Scientist: This site mixes exposed aromatic rings with charged side chains and polar loops, so a binder has to cover greasy surface without stranding a charge. The target is the small subunit of assimilatory nitrite reductase [NAD(P)H] from Pseudomonadota.

Target sequence: MTNKHFACKVEDVPTDAAKIVTVSNMPIGVFKLNDGFHALLNICPHKGAALCEGPVCGTTKETDSTEFVYDRAGEIVRCAWHGWEFDIRSGEFLVDPKVKTRRFDVSVEGSDIYVHM

Starting minibinder, 93 residues: MSEKEKKELLEKASKIELKLLRLLRKKLGKAESKEAVYDIISLLRQAKKEVNENMDIAKKSLKDMEEVLKEIKDEEFKKITKEAIEVLKKAVN

In silico complex, binder last:
């Protein structure tokens, strides 16, 4: 059984960064993607950096000039310490998906965003 | 450095990234330095992107790779990591 906890307002979530909230003493990053809102624990599993405060980027082409640009703009968050990249939807580390940060289910009721834990 | 030369260096860095990924997969179960290798691959990916976006971040990534190299005990990983560092030095200087 999971419980619904208020996280933040829809309007509080930036388009290219996470909204950082504290829910049940856990730091959580809330992200807005094209398919809705997603939430990850704001703790990088490597060394505990504030993962969700890092740049939101993608594996999609962010420039139209090079074959080395990642796809999936806005779908990846990069840990600021050593550049570990995580899929925002799944919480998985792109280099080794067996490594994950915790993800939380999200629901929206009106303008209120809730995380489930 | 010309844009052509920079592109060639970044392509070389990408080939080195693939070498690291393949070697990591091959050495499953022997990854004493596994987290250091995760750092190297992640820092290399970051540096490649940031060379065109924020050179200070690319340079810091390179410096961090040099520190992480000291933690790598596996000689195959160490050799390939040194190759990546040398390529990035040219791209950021």
């Amino acid at each position: 059984m999971t419980n619904k906890h208020f996280a933040c307002k829809v309007e509080d979530v930036p388009t290219d960064a996470a909204k950082i909230v504290t829910v049940s003493n856990m730091p959580i990053g809330v992200f807005k993607l094209n398919d809705g809102f997603h939430a990850l624990l704001n703790i990088c599993p490597h060394k505990g950096a504030a993962l969700c405060e890092g740049p939101v980027c993608g594996t999609t082409k962010e420039t139209d000039s090079t074959e080395f640009v990642y796809d999936r703009a806005g779908e990846i968050v990069r840990c600021a310490w050593h550049g570990w990249e995580f899929d925002i939807r799944s919480g998985e580390f792109l280099v080794d998906p067996k490594v994950k940060t915790r993800r939380f289910d999200v629901s929206v009721e009106g303008s209120d965003i809730y995380v489930h834990m | 450095m010309s844009e052509k030369e920079k592109k060639e260096l970044l392509e070389k860095a990408s080939k080195i990234e693939l070498k690291l990924l393949r070697l990591l997969r091959k050495k499953l179960g022997k990854a004493e330095s596994k987290e250091a290798v995760y750092d190297i691959i992640s820092l290399l990916r970051q540096a490649k992107k940031e060379v065109n976006e924020n050179m200070d971040i690319a340079k810091k990534s390179l410096k961090d790779m040099e520190e992480v190299l000291k933690e790598i005990k596996d000689e195959e990983f160490k050799k390939i990591t040194k190759e990546a560092i040398e390529v990035l030095k040219k791209a950021v200087n």

Colleague: Every structure and binding effect here is computed, judged from a modelled interface rather than measured. The binder starts with helix 2 lying across a target strand that carries W84. Each candidate is built on the best design so far and compared with it.

Scientist: Will R25H/G29S/Q46E/I80L let the binder engage the target more strongly?

Colleague: No, far less strongly, by prediction. Of these binder residues, only Q46 on helix 2 has a steady contact, hydrogen bonding to target R78. The candidate cannot be placed reliably, so the cause is unclear.

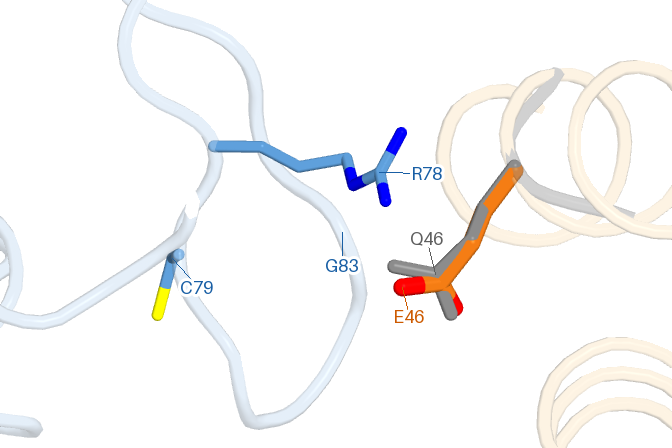
Q46E overlaid on the earlier pose near target R78, with the old side chain gray, the new one orange and target residues blue. The close-ups each come from a single predicted structure, whose polar contacts are dashed; the text follows the consensus of the predictions, so the two can differ.

Scientist: For E11P/S14I/Q46E/K49Y, which way does binding move?

Colleague: Upward, in the model. Binder E46 forms a salt bridge with target R78, and Y49 trades the lysine's salt bridge with target E62 for packing against Y70. On helix 1, I14 gains contact with target T66 and F68, while P11 grazes T66. Charge pairing and added nonpolar contact plausibly help, though no substitution is isolated. All four carry forward.

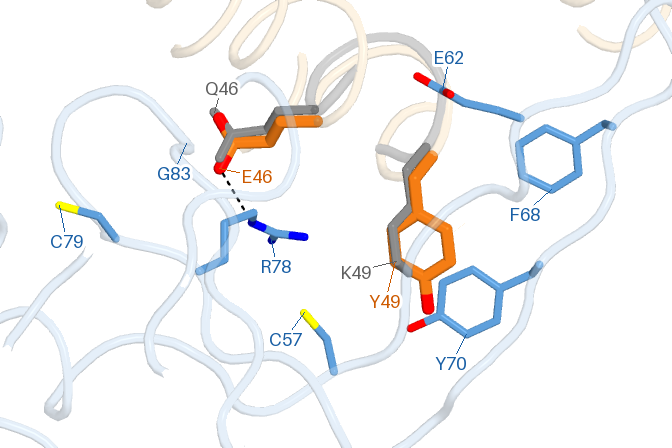
K49Y and Q46E with target E62, F68, Y70 and R78.

Scientist: With L18H, does the binder become less sticky?

Colleague: No, it is predicted to become stickier, and H18 is kept. Both side chains only brush target T63 and S65, a polar loop that may suit histidine better. Elsewhere, binder K15 settles against target T66, and Y49 against F68.

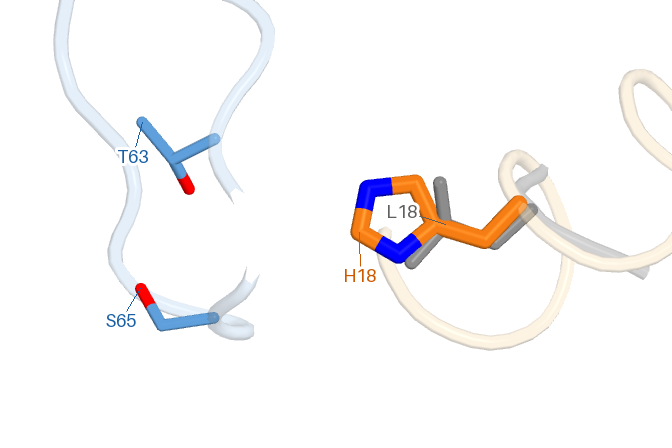
L18H beside target T63 and S65.

Scientist: If we introduce L43I, should we expect improvement?

Colleague: No, expect a steep decline. L43 on helix 2 rests against target H82, which isoleucine hardly reaches. Binder E50 also loses its salt bridge to target R78, and K60 its hydrogen bond to the W81 backbone. Branching nearer the backbone may disturb how the helix seats.

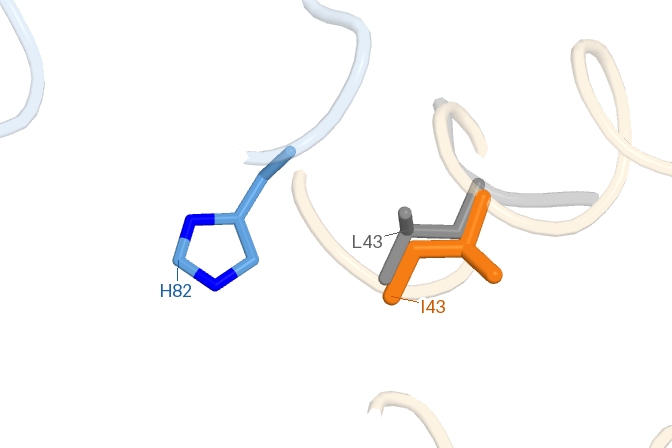
L43I beside target H82.

Scientist: What's the binding outcome of Y38E?

Colleague: A large predicted reduction. Y38 on helix 2 nestles among target W84, F93, V95 and D96, hydrogen bonding to D96. With glutamate, no dependable complex emerges, presumably because it removes the ring and brings negative charge toward D96.

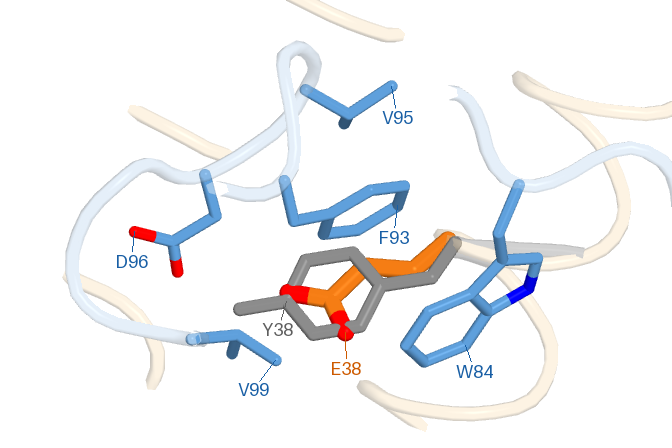
Y38E overlaid on the earlier pose among target W84, F93, V95 and D96.

Scientist: Will S42M/Y49L/E50D strengthen the interaction?

Colleague: No, it is modelled as much weaker, with no clear binding position. Binder S42 fits against target G83 and W84, where methionine may be too bulky. The candidate also removes the ring contacting target F68 and Y70 and shortens the acid paired with R78, so blame is hard to assign.

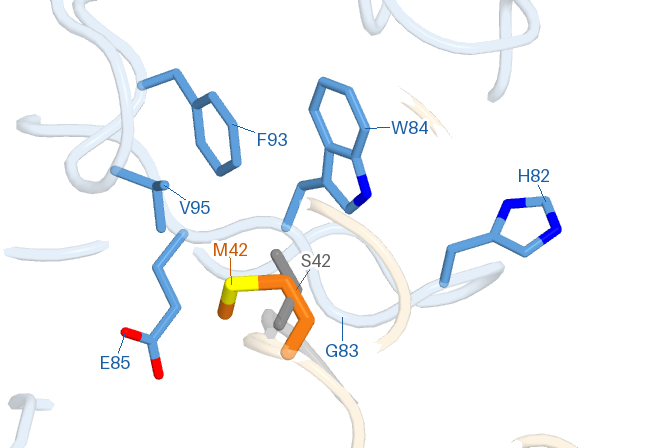
S42M near target G83, W84 and E85.

Scientist: In which direction does E86R shift binding?

Colleague: No real change is predicted. Neither side chain at this helix 4 position makes steady target contact, which probably explains why reversing the charge matters so little. It is not kept here.

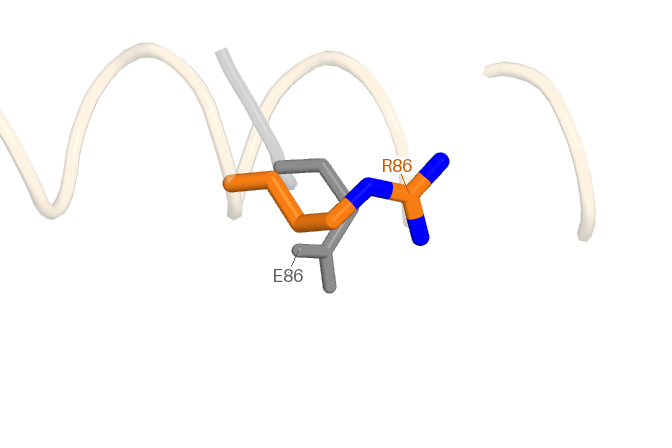
E86R, with no target residue close enough to draw.

Scientist: Does I14T/D39E/R45E/E46N make it less sticky?

Colleague: Yes, far less in the prediction, and its placement is uncertain. Binder R45 hydrogen bonds to target T59 and T60 and pairs with E85, which a glutamate would likely repel. The other substitutions alter binder residues touching target F68, H82 and R78, and any could contribute.

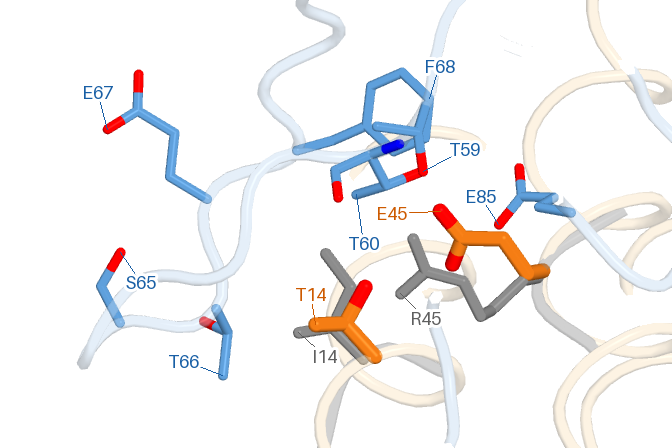
R45E and I14T overlaid on the earlier pose near target T59, T60, T66, F68 and E85.

Scientist: Should we expect D39E/S42R/E46G/D64E to improve it?

Colleague: No, expect a severe decline, with no convincing complex. Binder D39 hydrogen bonds to target H46 and W84, and a longer acid may overshoot. Arginine could crowd the space S42 occupies, while G46 cannot pair with target R78. These effects cannot be separated.

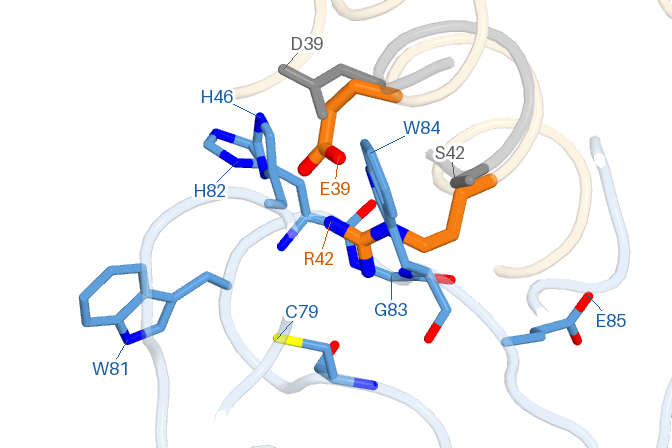
S42R and D39E overlaid on the earlier pose near target H46, H82, G83 and W84.

Scientist: What comes of L21I/R45K/E50Q/D64S?

Colleague: A large computed reduction. Binder K45 retains arginine's partners, but Q50 loses target R78. Position 64 slips off target W81 and H82, binder K60 loses its hydrogen bond, and position 21 shifts its light touch from target V95 to E62. The missing salt bridge is one plausible cause.

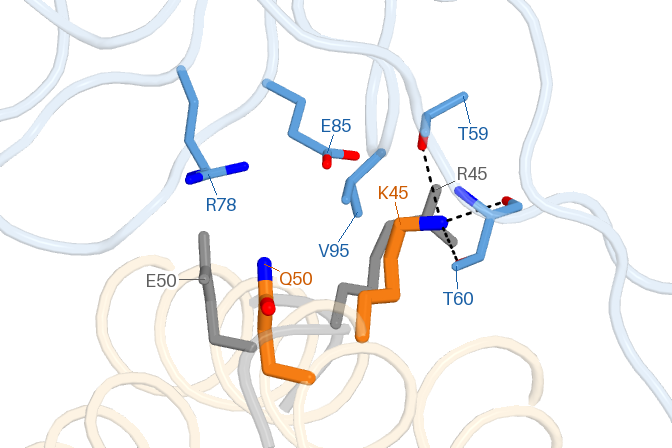
R45K and E50Q with target T59, T60, R78 and E85.

Scientist: Will I14M/R25Y/Y38R give stronger engagement?

Colleague: No, far weaker is the prediction, without a trustworthy arrangement. The candidate replaces the isoleucine against target F68, removes binder R25's salt bridge to target E62, and puts a charge into the largely nonpolar patch around Y38. Each could hurt.

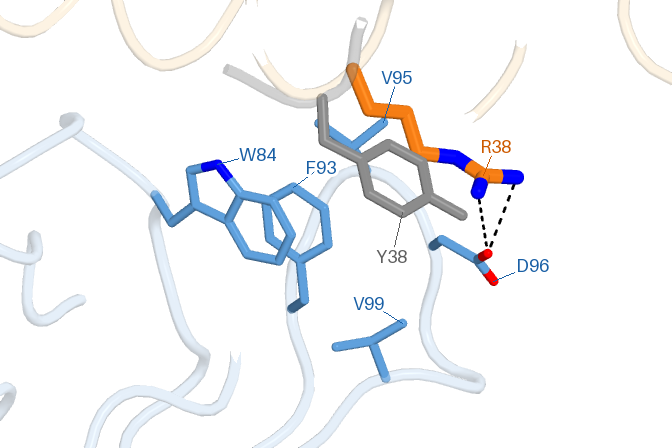
Y38R near target W84, F93, V95 and D96.

Scientist: Which way does binding go with H18L/K60I/D64Y?

Colleague: Sharply downward, as modelled. On helix 3, Y64 gains packing against target W81, but I60 cannot hydrogen bond to that residue's backbone. L18 undoes an earlier gain and only skims target T63. The binder's R25 and Y49 also lose target E62 and F68, respectively, so the new aromatic contact apparently cannot compensate.

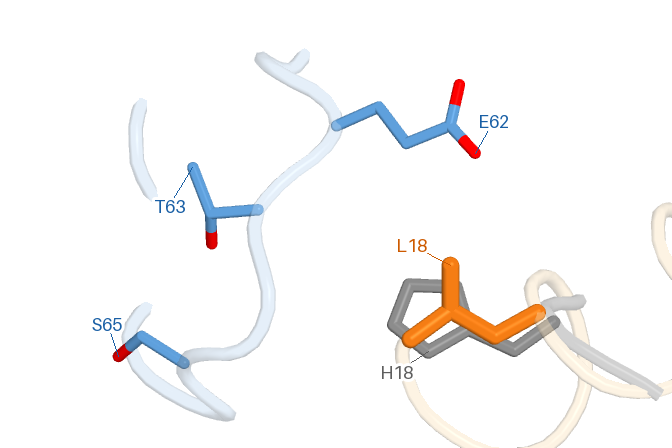
H18L near target E62, T63 and S65.

Scientist: Is the Y38F variant less sticky?

Colleague: Yes, it is predicted to be. Phenylalanine keeps the packing against target W84, F93, V95 and D96 but loses the hydrogen bond to D96. Only the hydroxyl differs, which suggests that this bond adds to what the ring provides.

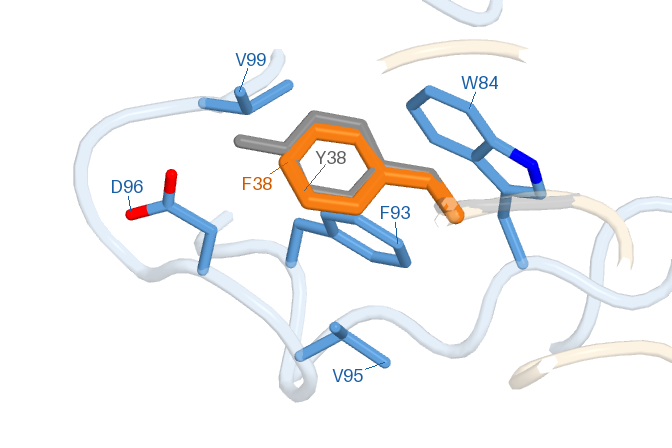
Y38F among target W84, F93, V95 and D96.

Scientist: Would L24Y/Y38L/S42E be an improvement?

Colleague: No, expect a large decline. Binder L38 keeps the nonpolar partners but loses target D96, which Y24 on helix 1 now hydrogen bonds to. E42 bonds to the backbone of target E85 but sits near its negative side chain, a likely penalty. Binder I41 also loses target V95.

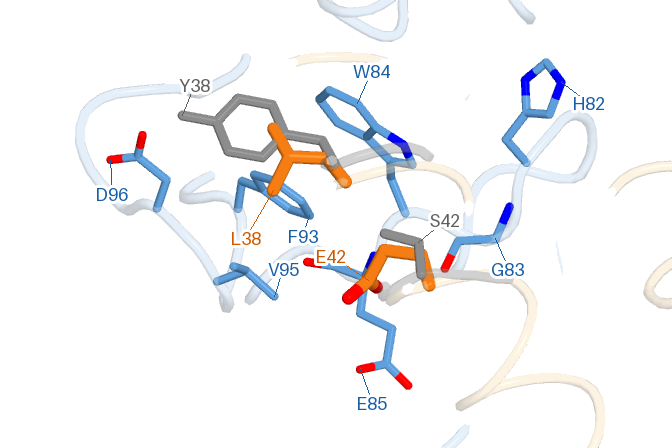
S42E and Y38L with target W84, E85, F93, V95 and D96.

Scientist: What's the outcome of I14L/Y38K/Y49V?

Colleague: A predicted reduction. Binder K38 makes a salt bridge to target D96 but loses V95. L14 loses target F68, V49 keeps F68 and Y70, and binder K60's hydrogen bond disappears. The new charge pair seems not to repay those losses.

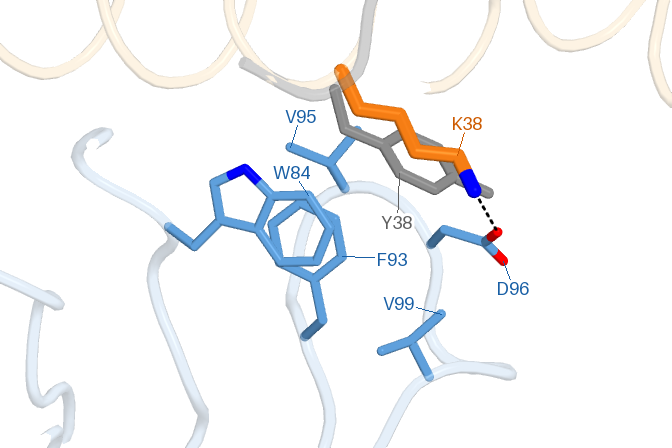
Y38K among target W84, F93, V95 and D96.

Scientist: Will K15E/E35K/R45L/K60H engage the target more strongly?

Colleague: No, far less strongly in the model, which finds no settled complex. Leucine cannot make binder R45's hydrogen bonds or its salt bridge to target E85. The other substitutions change the residues meeting target T66, H46 and W81, so R45L is only one suspect.

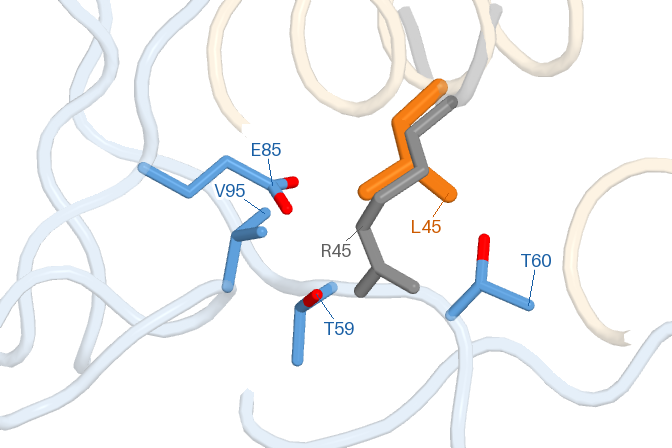
R45L overlaid on the earlier pose near target T59, T60 and E85.

Scientist: Where does D64P send binding?

Colleague: Far downward, by prediction. Binder D64 only grazes target W81 and H82, but proline loses that touch, and nearby K60 loses its bond to the W81 backbone. Proline probably distorts helix 3, so the cost may be structural.

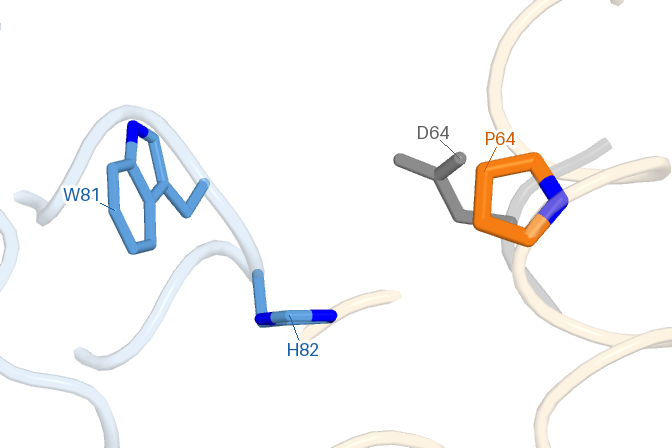
D64P near target W81 and H82.

Scientist: Does K15Q/R25H/S42Y/K48L reduce stickiness?

Colleague: Yes, a large drop is predicted, and the binder's position is unresolved. Tyrosine may not fit where S42 meets target G83 and W84. Binder K15, R25 and K48 also have partners to lose: target T66, E62, and T60 with F68, respectively.

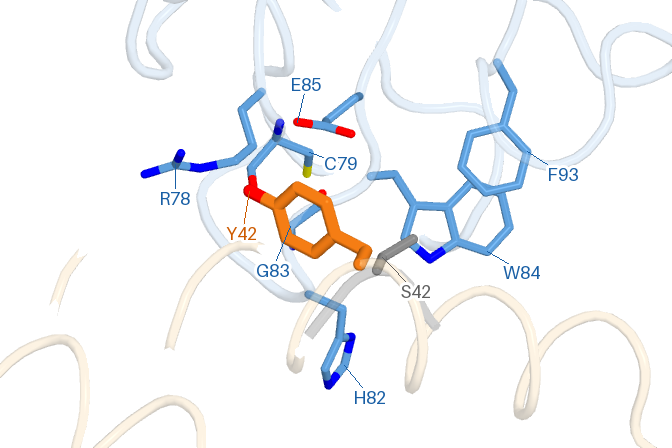
S42Y overlaid on the earlier pose near target H82, G83, W84 and E85.

Scientist: If we introduce P11E/V37Q/E86R, should the binder improve?

Colleague: Yes, improvement is expected, and all three are kept. Where proline grazed target T66, the restored E11 lies against T66, E67 and F68 and hydrogen bonds to the F68 backbone. Binder Q37 and R86 make no steady contact, so P11E is the likeliest contributor, though it is not isolated. Elsewhere, binder R45 takes over target E62 from R25, D39 bonds to H82, and Y49 trades F68 for C57.

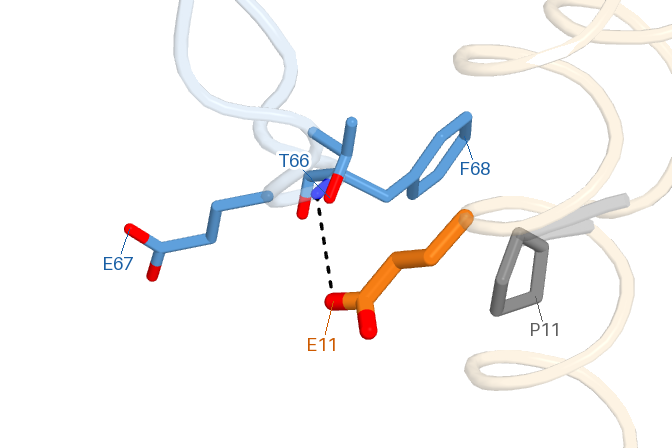
P11E with target T66, E67 and F68.

Scientist: Which design is best overall?

Colleague: That last candidate, which differs from the start by S14I/L18H/V37Q/Q46E/K49Y/E86R. It is predicted to bind far better than the start, with a confidently modelled interface.

Final sequence: MSEKEKKELLEKAIKIEHKLLRLLRKKLGKAESKEAQYDIISLLREAKYEVNENMDIAKKSLKDMEEVLKEIKDEEFKKITKEAIRVLKKAVN

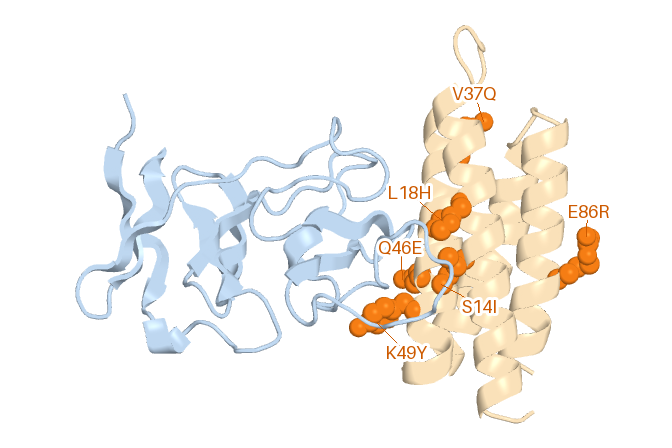
The final complex, target pale blue and binder pale orange, with side chains that differ from the start as orange spheres.

Scientist: So what does this target want from a binder?

Colleague: The predictions favor an interface carried by helix 2. The clearest preferences are tyrosine at binder position 38, with its ring against target W84, F93 and V95 and its hydroxyl on D96, and leucine at 43 against target H82. Histidine beats leucine at binder position 18, beside the polar loop.

The rest is inferred from combined substitutions. The favored binder has a short acid at 39 for target H82 and W84, a small residue at 42, a positive side chain at 45 for target E62 and E85, and glutamates at 46 and 50 around target R78. Its Y49 lies against target Y70, while E11 and I14 extend the interface to target T66 and F68.

The predictions argue against replacing the binder's Y38, swapping L43 for isoleucine or putting proline at 64. More tentatively, avoid bulk at 42 and acids facing target E85.